# Designing a minibinder against the ribonuclease P protein

The target is the protein component of ribonuclease P, the enzyme that trims precursor tRNAs, from a Deltaproteobacteria bacterium. The site is rich in arginine and lysine and spans a helix, a neighbouring strand and loops near the N terminus.

Target sequence: MNGVKHRRTYPKAVRIRRRSEFLALQRDGRRRHTSHFVVIRQPSAAAASRLGVTVSARIGNAVVRNQVKRLVREVFRNRRTDLVPASDVLVIAKPGASALTYAQAATELERVLEIVPDR

Starting binder, a helical protein of 87 residues: DEVVRAAFQAYFASEQAIIERYPEYSDEGVEERGYVPEDDDYEDALLDAEEDLFEALAEELGERRFARERAAFYGMSYEQAVEKYLQ

This is the structural model for those sequences.
């Protein structure tokens, strides 16, 4: 095994992958807003929390959309085990999300997900 | 630092290649479709490139420097990263 053990992982099991699951979460989940995200949450049927990320064309070009997804995934990767109860979470980027640092995004997401700030 | 710059340059080159391999995610492809697709293969490729970047940095840097570079990367905008690493 290599040095990957010092990193929190993001395996396929913690990703929302099926269209029907995205639609069900959007229909049935509890929706909350931050300055730069819409966050939809529902208790997970699985033992672990899962993440889906949606970044529309209005947010930016392909590389900007990839950057926003990386930012949200990094916050989730670091905090997913602190979500109680285990939850399915859909994060939808709002305009301005591409300008956020990790600390800014983590603050918004941690607050809306009711995770104790690590700061 | 030349080692850090080279690793990030390789990462951004990989991202460009991935976008070319999945043209539906390009600006032109999104315009034609009218929405941004959600494809696991595209996301997996991007995640692989990101892991390759940080594995390379972790191997080359001590733990403190690695943590600093990772934090700095996520603390800057895409435009800032391009200016820093692709100049």
């Amino acid at each position: 095994m290599n040095g990957v053990k010092h990193r929190r992982t993001y395996p396929k099991a913690v990703r929302i992958r099926r269209r029907s699951e995205f639609l069900a979460l959007q229909r049935d989940g509890r929706r909350r807003h931050t300055s730069h995200f819409v966050v939809i949450r529902q208790p997970s049927a699985a033992a672990a929390s899962r993440l889906g990320v949606t970044v529309s064309a209005r947010i930016g070009n392909a590389v900007v959309r990839n950057q926003v997804k990386r930012l949200v995934r990094e916050v989730f990767r670091n905090r997913r085990t602190d979500l109680v109860p285990a939850s399915d979470v859909l994060v939808i980027a709002k305009p301005g999300a591409s300008a956020l640092t990790y600390a800014q995004a983590a603050t918004e997401l941690e607050r809306v997900l009711e995770i104790v700030p690590d700061r | 630092d030349e080692v850090v710059r080279a690793a990030f340059q390789a990462y951004f080159a990989s991202e460009q290649a991935i976008i070319e391999r999945y043209p539906e995610y390009s600006d032109e492809g999104v315009e034609e479709r009218g929405y941004v697709p959600e494809d696991d293969d595209y996301e997996d490729a991007l995640l692989d490139a990101e892991e390759d970047l940080f594995e390379a940095l972790a191997e080359e840097l001590g733990e403190r420097r690695f943590a600093r570079e990772r934090a700095a990367f996520y603390g800057m905008s895409y435009e800032q990263a391009v200016e820093k690493y692709l100049q």

All structures and binding outcomes here are computed, not measured. Each trial changes the current lead, initially the starting binder, and its changes carry forward only if the variant takes over as lead.

1. Problem: What do L47M and G75M do to the starting binder? Solution: Computed binding stays about level, so neither is kept. Binder Met47 retains leucine's contact with target Tyr10 and also reaches target Arg15 and Arg73, while binder Met75 only grazes the surface. Binder Tyr42 stops resting against target Asn66, which may offset any gain.

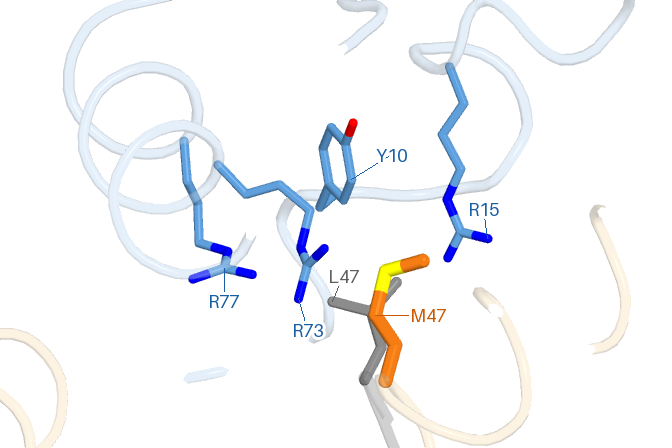
L47M beside target Tyr10, Arg15, Arg73 and Arg77, with the old side chain gray, the new one orange and target residues blue. Here and below, any dashes link polar atoms that lie close in one sampled model; the text goes by what most predictions agree on, which may be fewer bonds.

2. Problem: How does the binder fare with E43R and F73G? Solution: Computed binding goes down sharply. In the lead, binder Glu43 forms salt bridges with target Lys69 and Arg73, and binder Phe73 lies against target Arg70. The variant cannot be placed reliably, so charge repulsion and lost packing are only likely explanations.

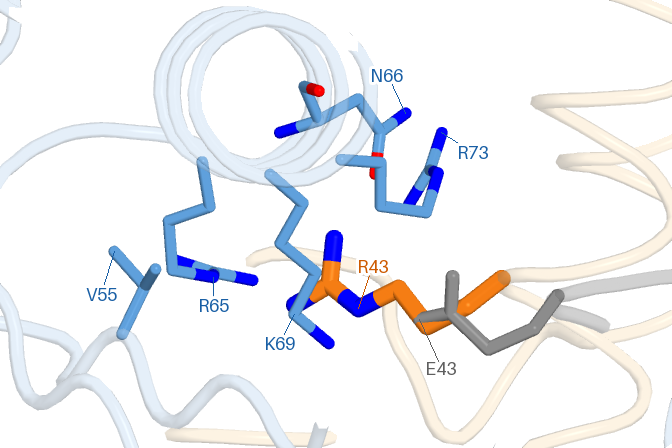
E43R laid onto the earlier design's pose, with target Val55, Arg65, Asn66, Lys69 and Arg73.

3. Problem: What follows from E15Y with E20Q? Solution: The pair is predicted to be very damaging. Binder Glu15 touches target Val63, hydrogen-bonds to target Asn66 and pairs with target Arg70, whereas binder Glu20 has no stable contact. The new pose is uncertain, but tyrosine cannot supply that charge pairing.

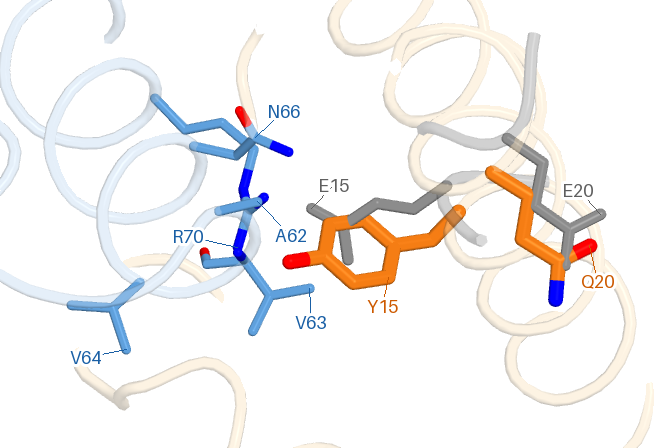
E15Y and E20Q laid onto the earlier design's pose, with target Ala62, Val63, Val64, Asn66 and Arg70.

4. Problem: What is the effect of L46Q and F73L? Solution: The variant is a poorer predicted binder, with no dependable pose. Binder Leu46 and Phe73 originally rest on target Asn66 and Arg70, respectively. A polar glutamine and a smaller, nonaromatic leucine may cover this helix less well.

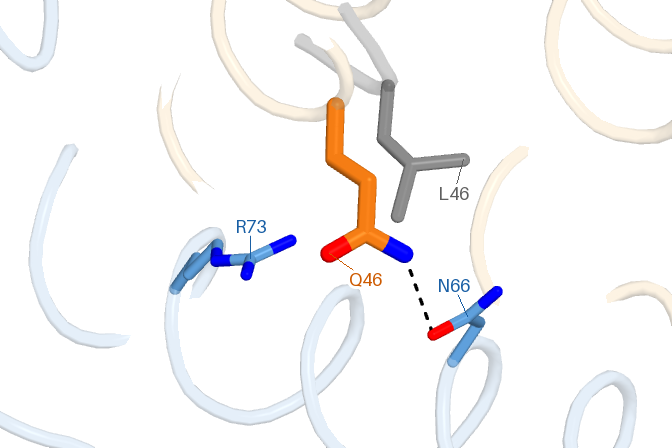
L46Q with target Asn66 and Arg73.

5. Problem: How do E15F and V36A compare with the current lead? Solution: They are expected to hurt. Phenylalanine cannot make the polar bonds of binder Glu15, and alanine shortens binder Val36, which sits against target Ser56 and Arg65. Either loss could matter, though the variant's placement is unresolved.

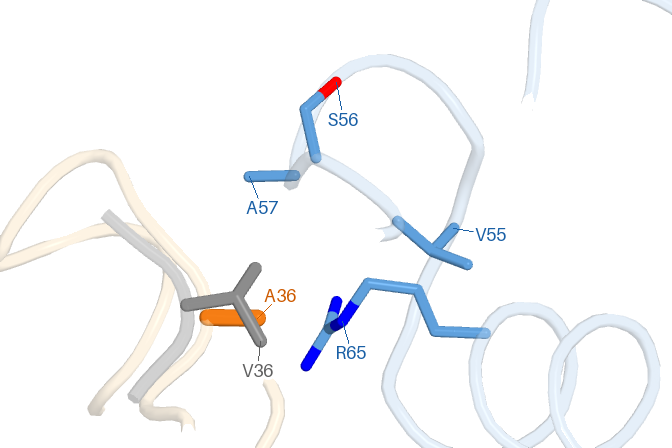
V36A with target Val55, Ser56, Ala57 and Arg65.

6. Problem: What happens with E38Y and A81L? Solution: Computed binding goes up, and this becomes the current lead. Binder Glu38 touched target Phe22 and hydrogen-bonded to target Thr54; the tyrosine instead lies against target Arg17, plausibly because aromatic rings suit arginine's flat charged group. Binder Leu81 brushes target Arg70, and binder Val30 and Val36 gain contacts with target Ala57 and Val55, respectively. Neither change can be credited alone.

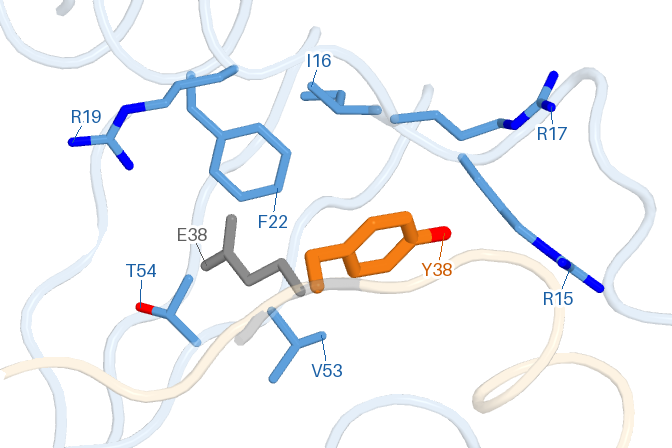
E38Y with target Arg15, Ile16, Arg17, Arg19, Phe22, Val53 and Thr54.

7. Problem: What comes of D44E and F73M? Solution: Together they are predicted to be damaging. Binder Glu44 keeps aspartate's salt bridges to target Lys12 and Arg15 and adds target Arg17, but binder Met73 loses the ring's hold on target Arg70. The lost packing may outweigh the added bridge.

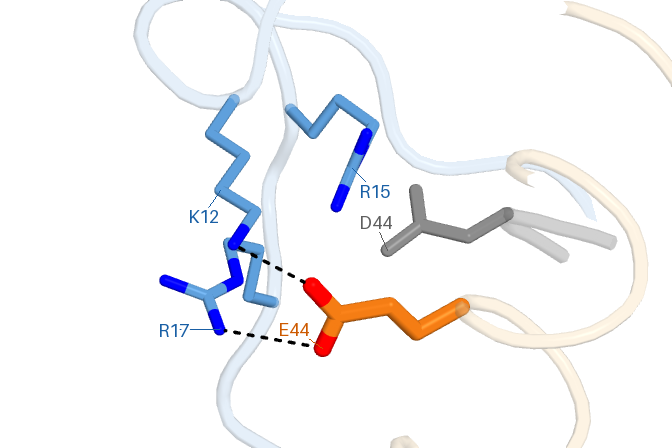
D44E with target Lys12, Arg15 and Arg17.

8. Problem: Do V36D and R70I alter the prediction? Solution: They are predicted to be tolerated, without a gain, so the lead stands. Binder Asp36 forms backbone hydrogen bonds with the target strand and salt bridges with target Arg65 and Lys69. Replacing binder Arg70 removes both a bridge to target Glu74 and a like charge near target Arg77. These effects may cancel.

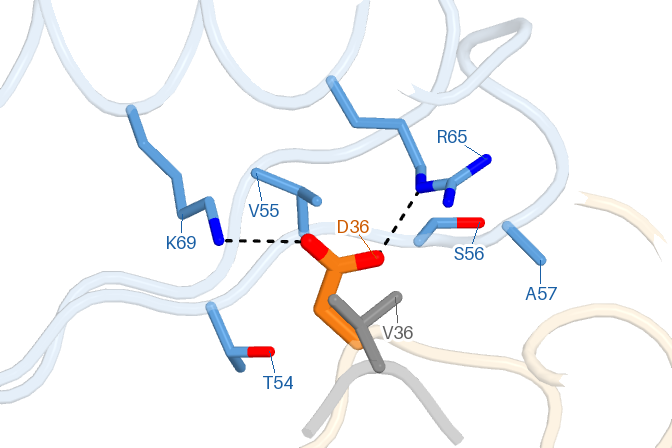
V36D with target Thr54, Val55, Ser56, Ala57, Arg65 and Lys69.

9. Problem: Where do E15L and F73W leave the design? Solution: It is a far poorer predicted binder, with no trustworthy pose. Leucine cannot reproduce the hydrogen bond from binder Glu15 to target Asn66, and tryptophan may fit poorly where binder Phe73 meets target Arg70.

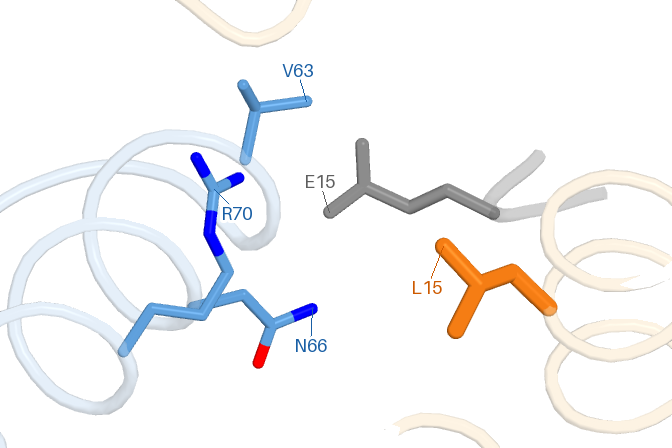
E15L with target Val63, Asn66 and Arg70.

10. Problem: What do S26E and Y74E do? Solution: Computed binding goes down. Binder position 26 skims target Arg65 before and after. Binder Tyr74 lay against target Arg70 and Glu74, with a backbone hydrogen bond to target Tyr102. Its replacement keeps only the contact with target Glu74, where the two negative charges probably repel.

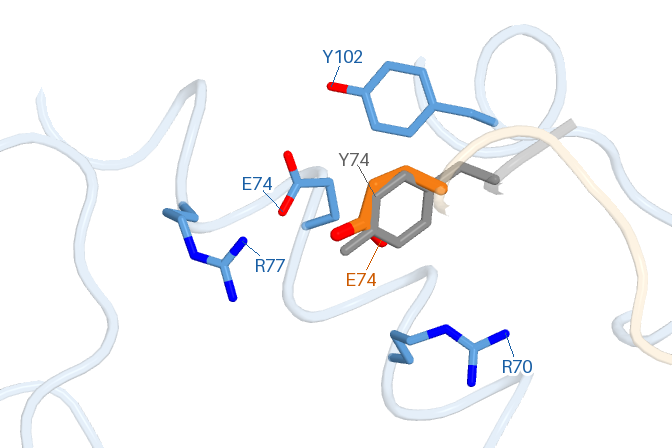
Y74E with target Arg70, Glu74, Arg77 and Tyr102.

11. Problem: How does the binder fare with L47I and F54E? Solution: Computed binding goes up greatly, making this the current lead. Binder Ile47 adds target Arg15 to leucine's contacts with target Tyr10 and Arg73. Binder Glu54 just reaches target Arg7, where phenylalanine had no lasting contact, and binder Tyr38 trades packing on target Arg17 for a hydrogen bond to the backbone of target Ile16. Closer fit and added negative charge near a basic surface may both contribute, though these modest shifts do not fully explain the gain.

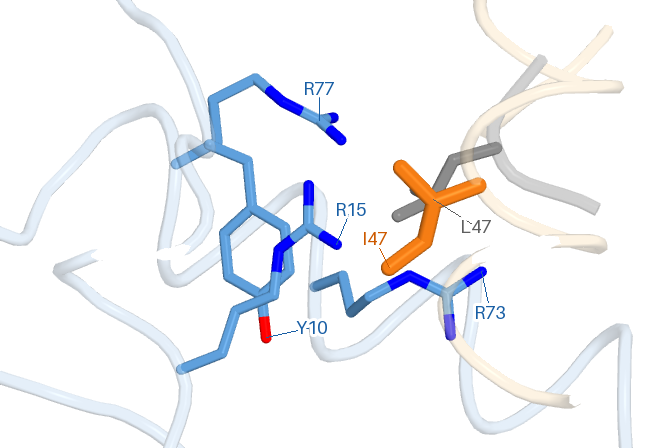
L47I with target Tyr10, Arg15, Arg73 and Arg77.

12. Problem: What follows from I19K and Y74S? Solution: They are expected to hurt badly. Binder Lys19 scarcely meets target Ala62, on which isoleucine rested. Binder Ser74 contacts target Gln67, Leu71 and Glu74 but gives up the ring's packing on target Arg70 and Arg77. Binder Tyr11 also loses its hydrogen bond to target Arg70, suggesting a looser grip along the helix.

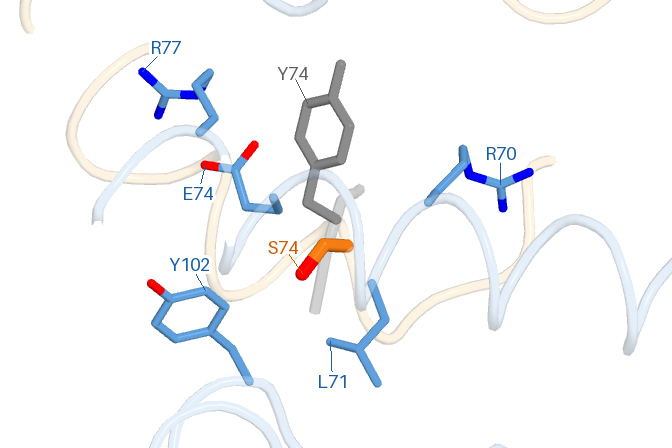
Y74S with target Arg70, Leu71, Glu74, Arg77 and Tyr102.

13. Problem: What if Y38E and I47L restore the starting residues there? Solution: The result is a poorer predicted binder. Binder Glu38 swaps the bond to target Ile16 for bonds to target Arg19 and Thr54, while binder Leu47 touches the same residues as isoleucine. Binder Asp44 loses its bridge to target Arg17. At least one of binder Tyr38 and Ile47 appears useful, but the trial cannot say which.

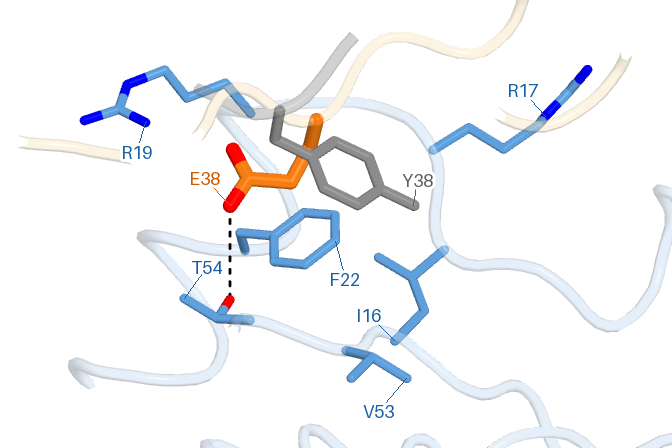
Y38E with target Ile16, Arg17, Arg19, Phe22, Val53 and Thr54.

14. Problem: What is the effect of F73W and Y74Q? Solution: This combination is predicted to be damaging. Binder Trp73 makes no lasting contact, and binder Gln74 engages target Tyr102 instead of target Arg70, Glu74 and Arg77. Neither position now covers target Arg70, a plausible cause.

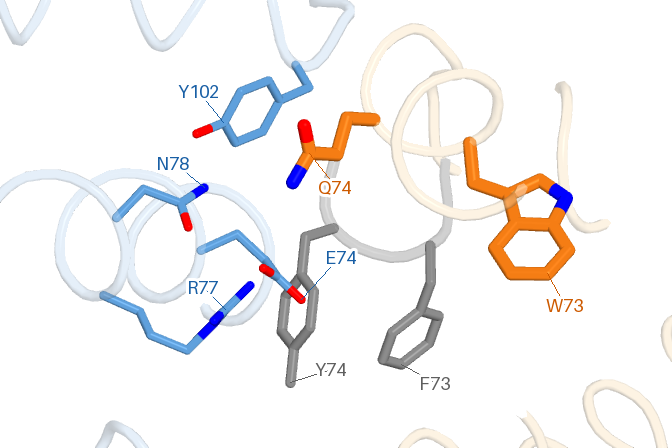
Y74Q and F73W, with the old binder laid onto the new pose, beside target Glu74, Arg77, Asn78 and Tyr102.

15. Problem: How do F66W and M76Y compare with the current lead? Solution: Computed binding goes down steeply. Binder Phe66 and Met76 only brushed target Arg7 and Gln67, respectively, and their replacements make no stable contact. Binder Glu54 now sits near the like-charged target Glu74, but the contacts hardly explain so large a drop. The bulkier rings might disturb the binder's own fold.

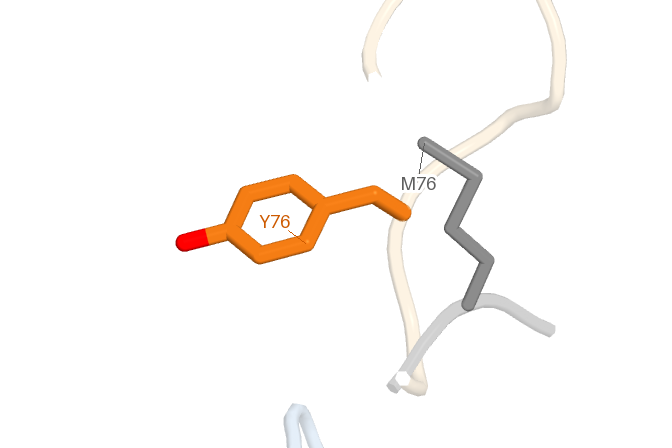
M76Y, with no target residue near enough to draw.

16. Problem: What happens with I19P and Y38E? Solution: They make a much poorer predicted binder, and the pose shifts. Binder Pro19 loses target Ala62, while binder Glu38 pairs with target Arg19 instead of meeting target Ile16 and Phe22. Binder Glu15 also lets go of target Val63 and Asn66, perhaps because proline distorts the binder's first helix.

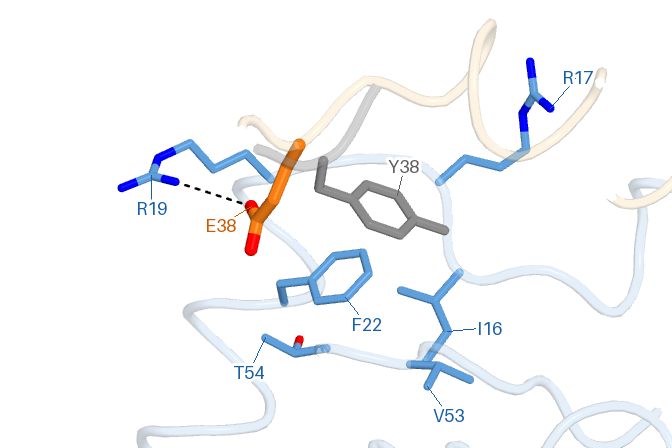
Y38E beside target Ile16, Arg17, Arg19, Phe22, Val53 and Thr54.

17. Problem: What comes of Y11A and M76I? Solution: The pair is expected to hurt greatly. Alanine removes the hydrogen bond from binder Tyr11 to target Arg70, while binder position 76 stays at the fringe. Binder Glu15 gains a bridge to that arginine but leaves target Val63, and binder Leu46 leaves target Asn66. The tyrosine may support this neighbourhood, though its role is not isolated.

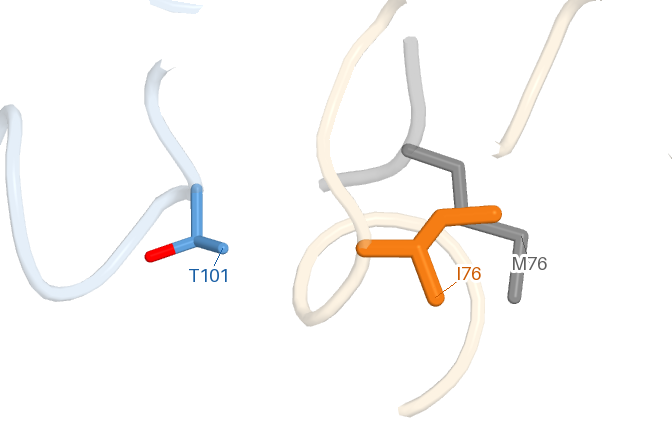
M76I with target Thr101.

18. Problem: Where do D44P and G75A leave the design? Solution: Computed binding goes down. Proline removes the bridges from binder Asp44 to target Arg15 and Arg17 and may strain the binder's third helix. Binder Ala75, like glycine, only grazes target Tyr102. The pose moves, and new bridges from binder Asp48 and Asp52 to target Arg8 apparently fail to compensate.

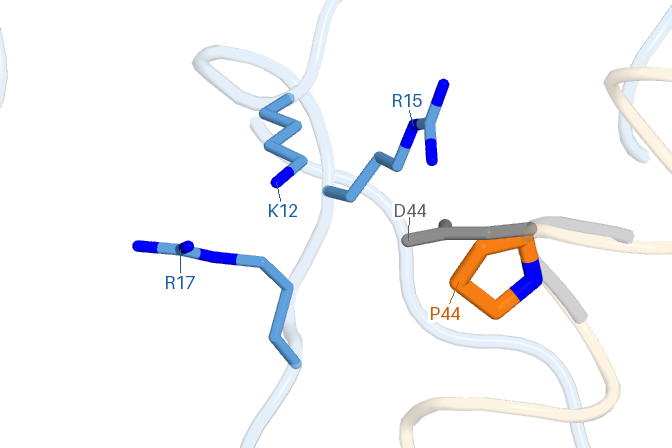
D44P with target Lys12, Arg15 and Arg17.

19. Problem: What do V30W and E50Q do? Solution: They are predicted to be severely damaging. Binder Val30 nestled against target Ala57 and Arg65, which tryptophan hardly contacts despite its size. Binder Gln50 still lies on target Arg70, but its link to target Arg73 goes from a salt bridge to a neutral hydrogen bond. Poor fit and lost charge could both contribute.

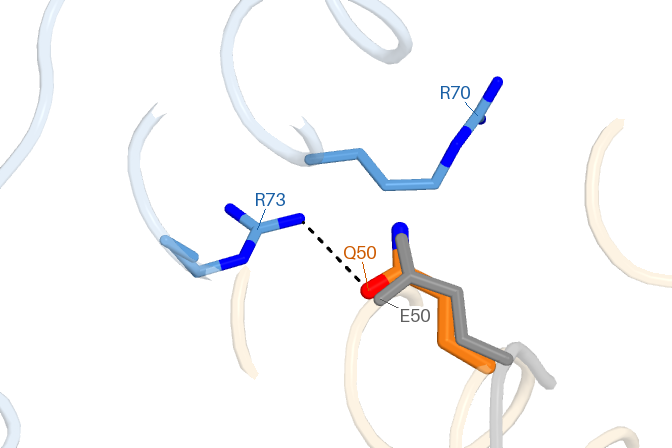
E50Q with target Arg70 and Arg73.

The best design comes from trial 11. It carries E38Y, L47I, F54E and A81L and is a far better predicted binder than the start, with a confidently modelled interface.

Final sequence: DEVVRAAFQAYFASEQAIIERYPEYSDEGVEERGYVPYDDDYEDALIDAEEDLEEALAEELGERRFARERAAFYGMSYEQLVEKYLQ

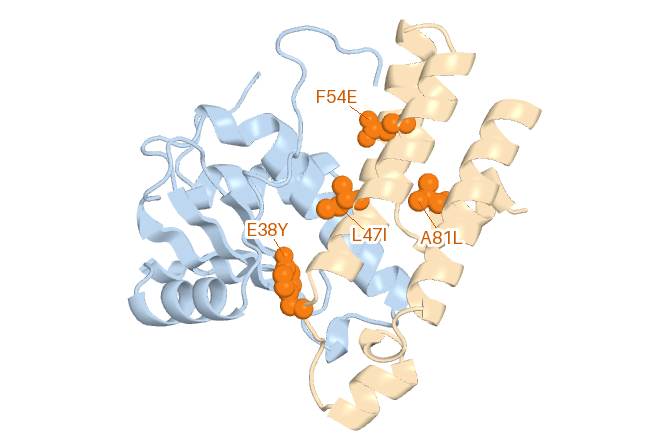
The final complex, with the target pale blue, the binder pale orange and side chains that differ from the start as orange spheres.

The predictions favor an acidic binder face against this basic site, although paired changes make each position's role an inference. Binder Asp40, Glu43, Asp44 and Glu50 supply carboxylates for target Arg15, Arg17, Lys69 and Arg73. Along the target helix, the preferred binder residues are Glu15 and Tyr11, which hydrogen-bond to target Asn66 and Arg70, and Phe73 and Tyr74, whose rings cover that arginine. Aliphatic side chains at binder positions 19, 30, 46 and 47 fill out the packing, while position 36 appears to accept valine or aspartate. The predicted gains come from binder Tyr38 with Leu81, and Ile47 with Glu54.

The predictions disfavor replacing binder Glu15, Phe73 or Tyr74, reversing or removing the interface's negative charges, placing an acid against target Glu74, putting proline in the contacting helices, and adding bulk at binder positions 30, 66 and 76. An extra salt bridge does not reliably improve computed binding when other contacts are lost with it.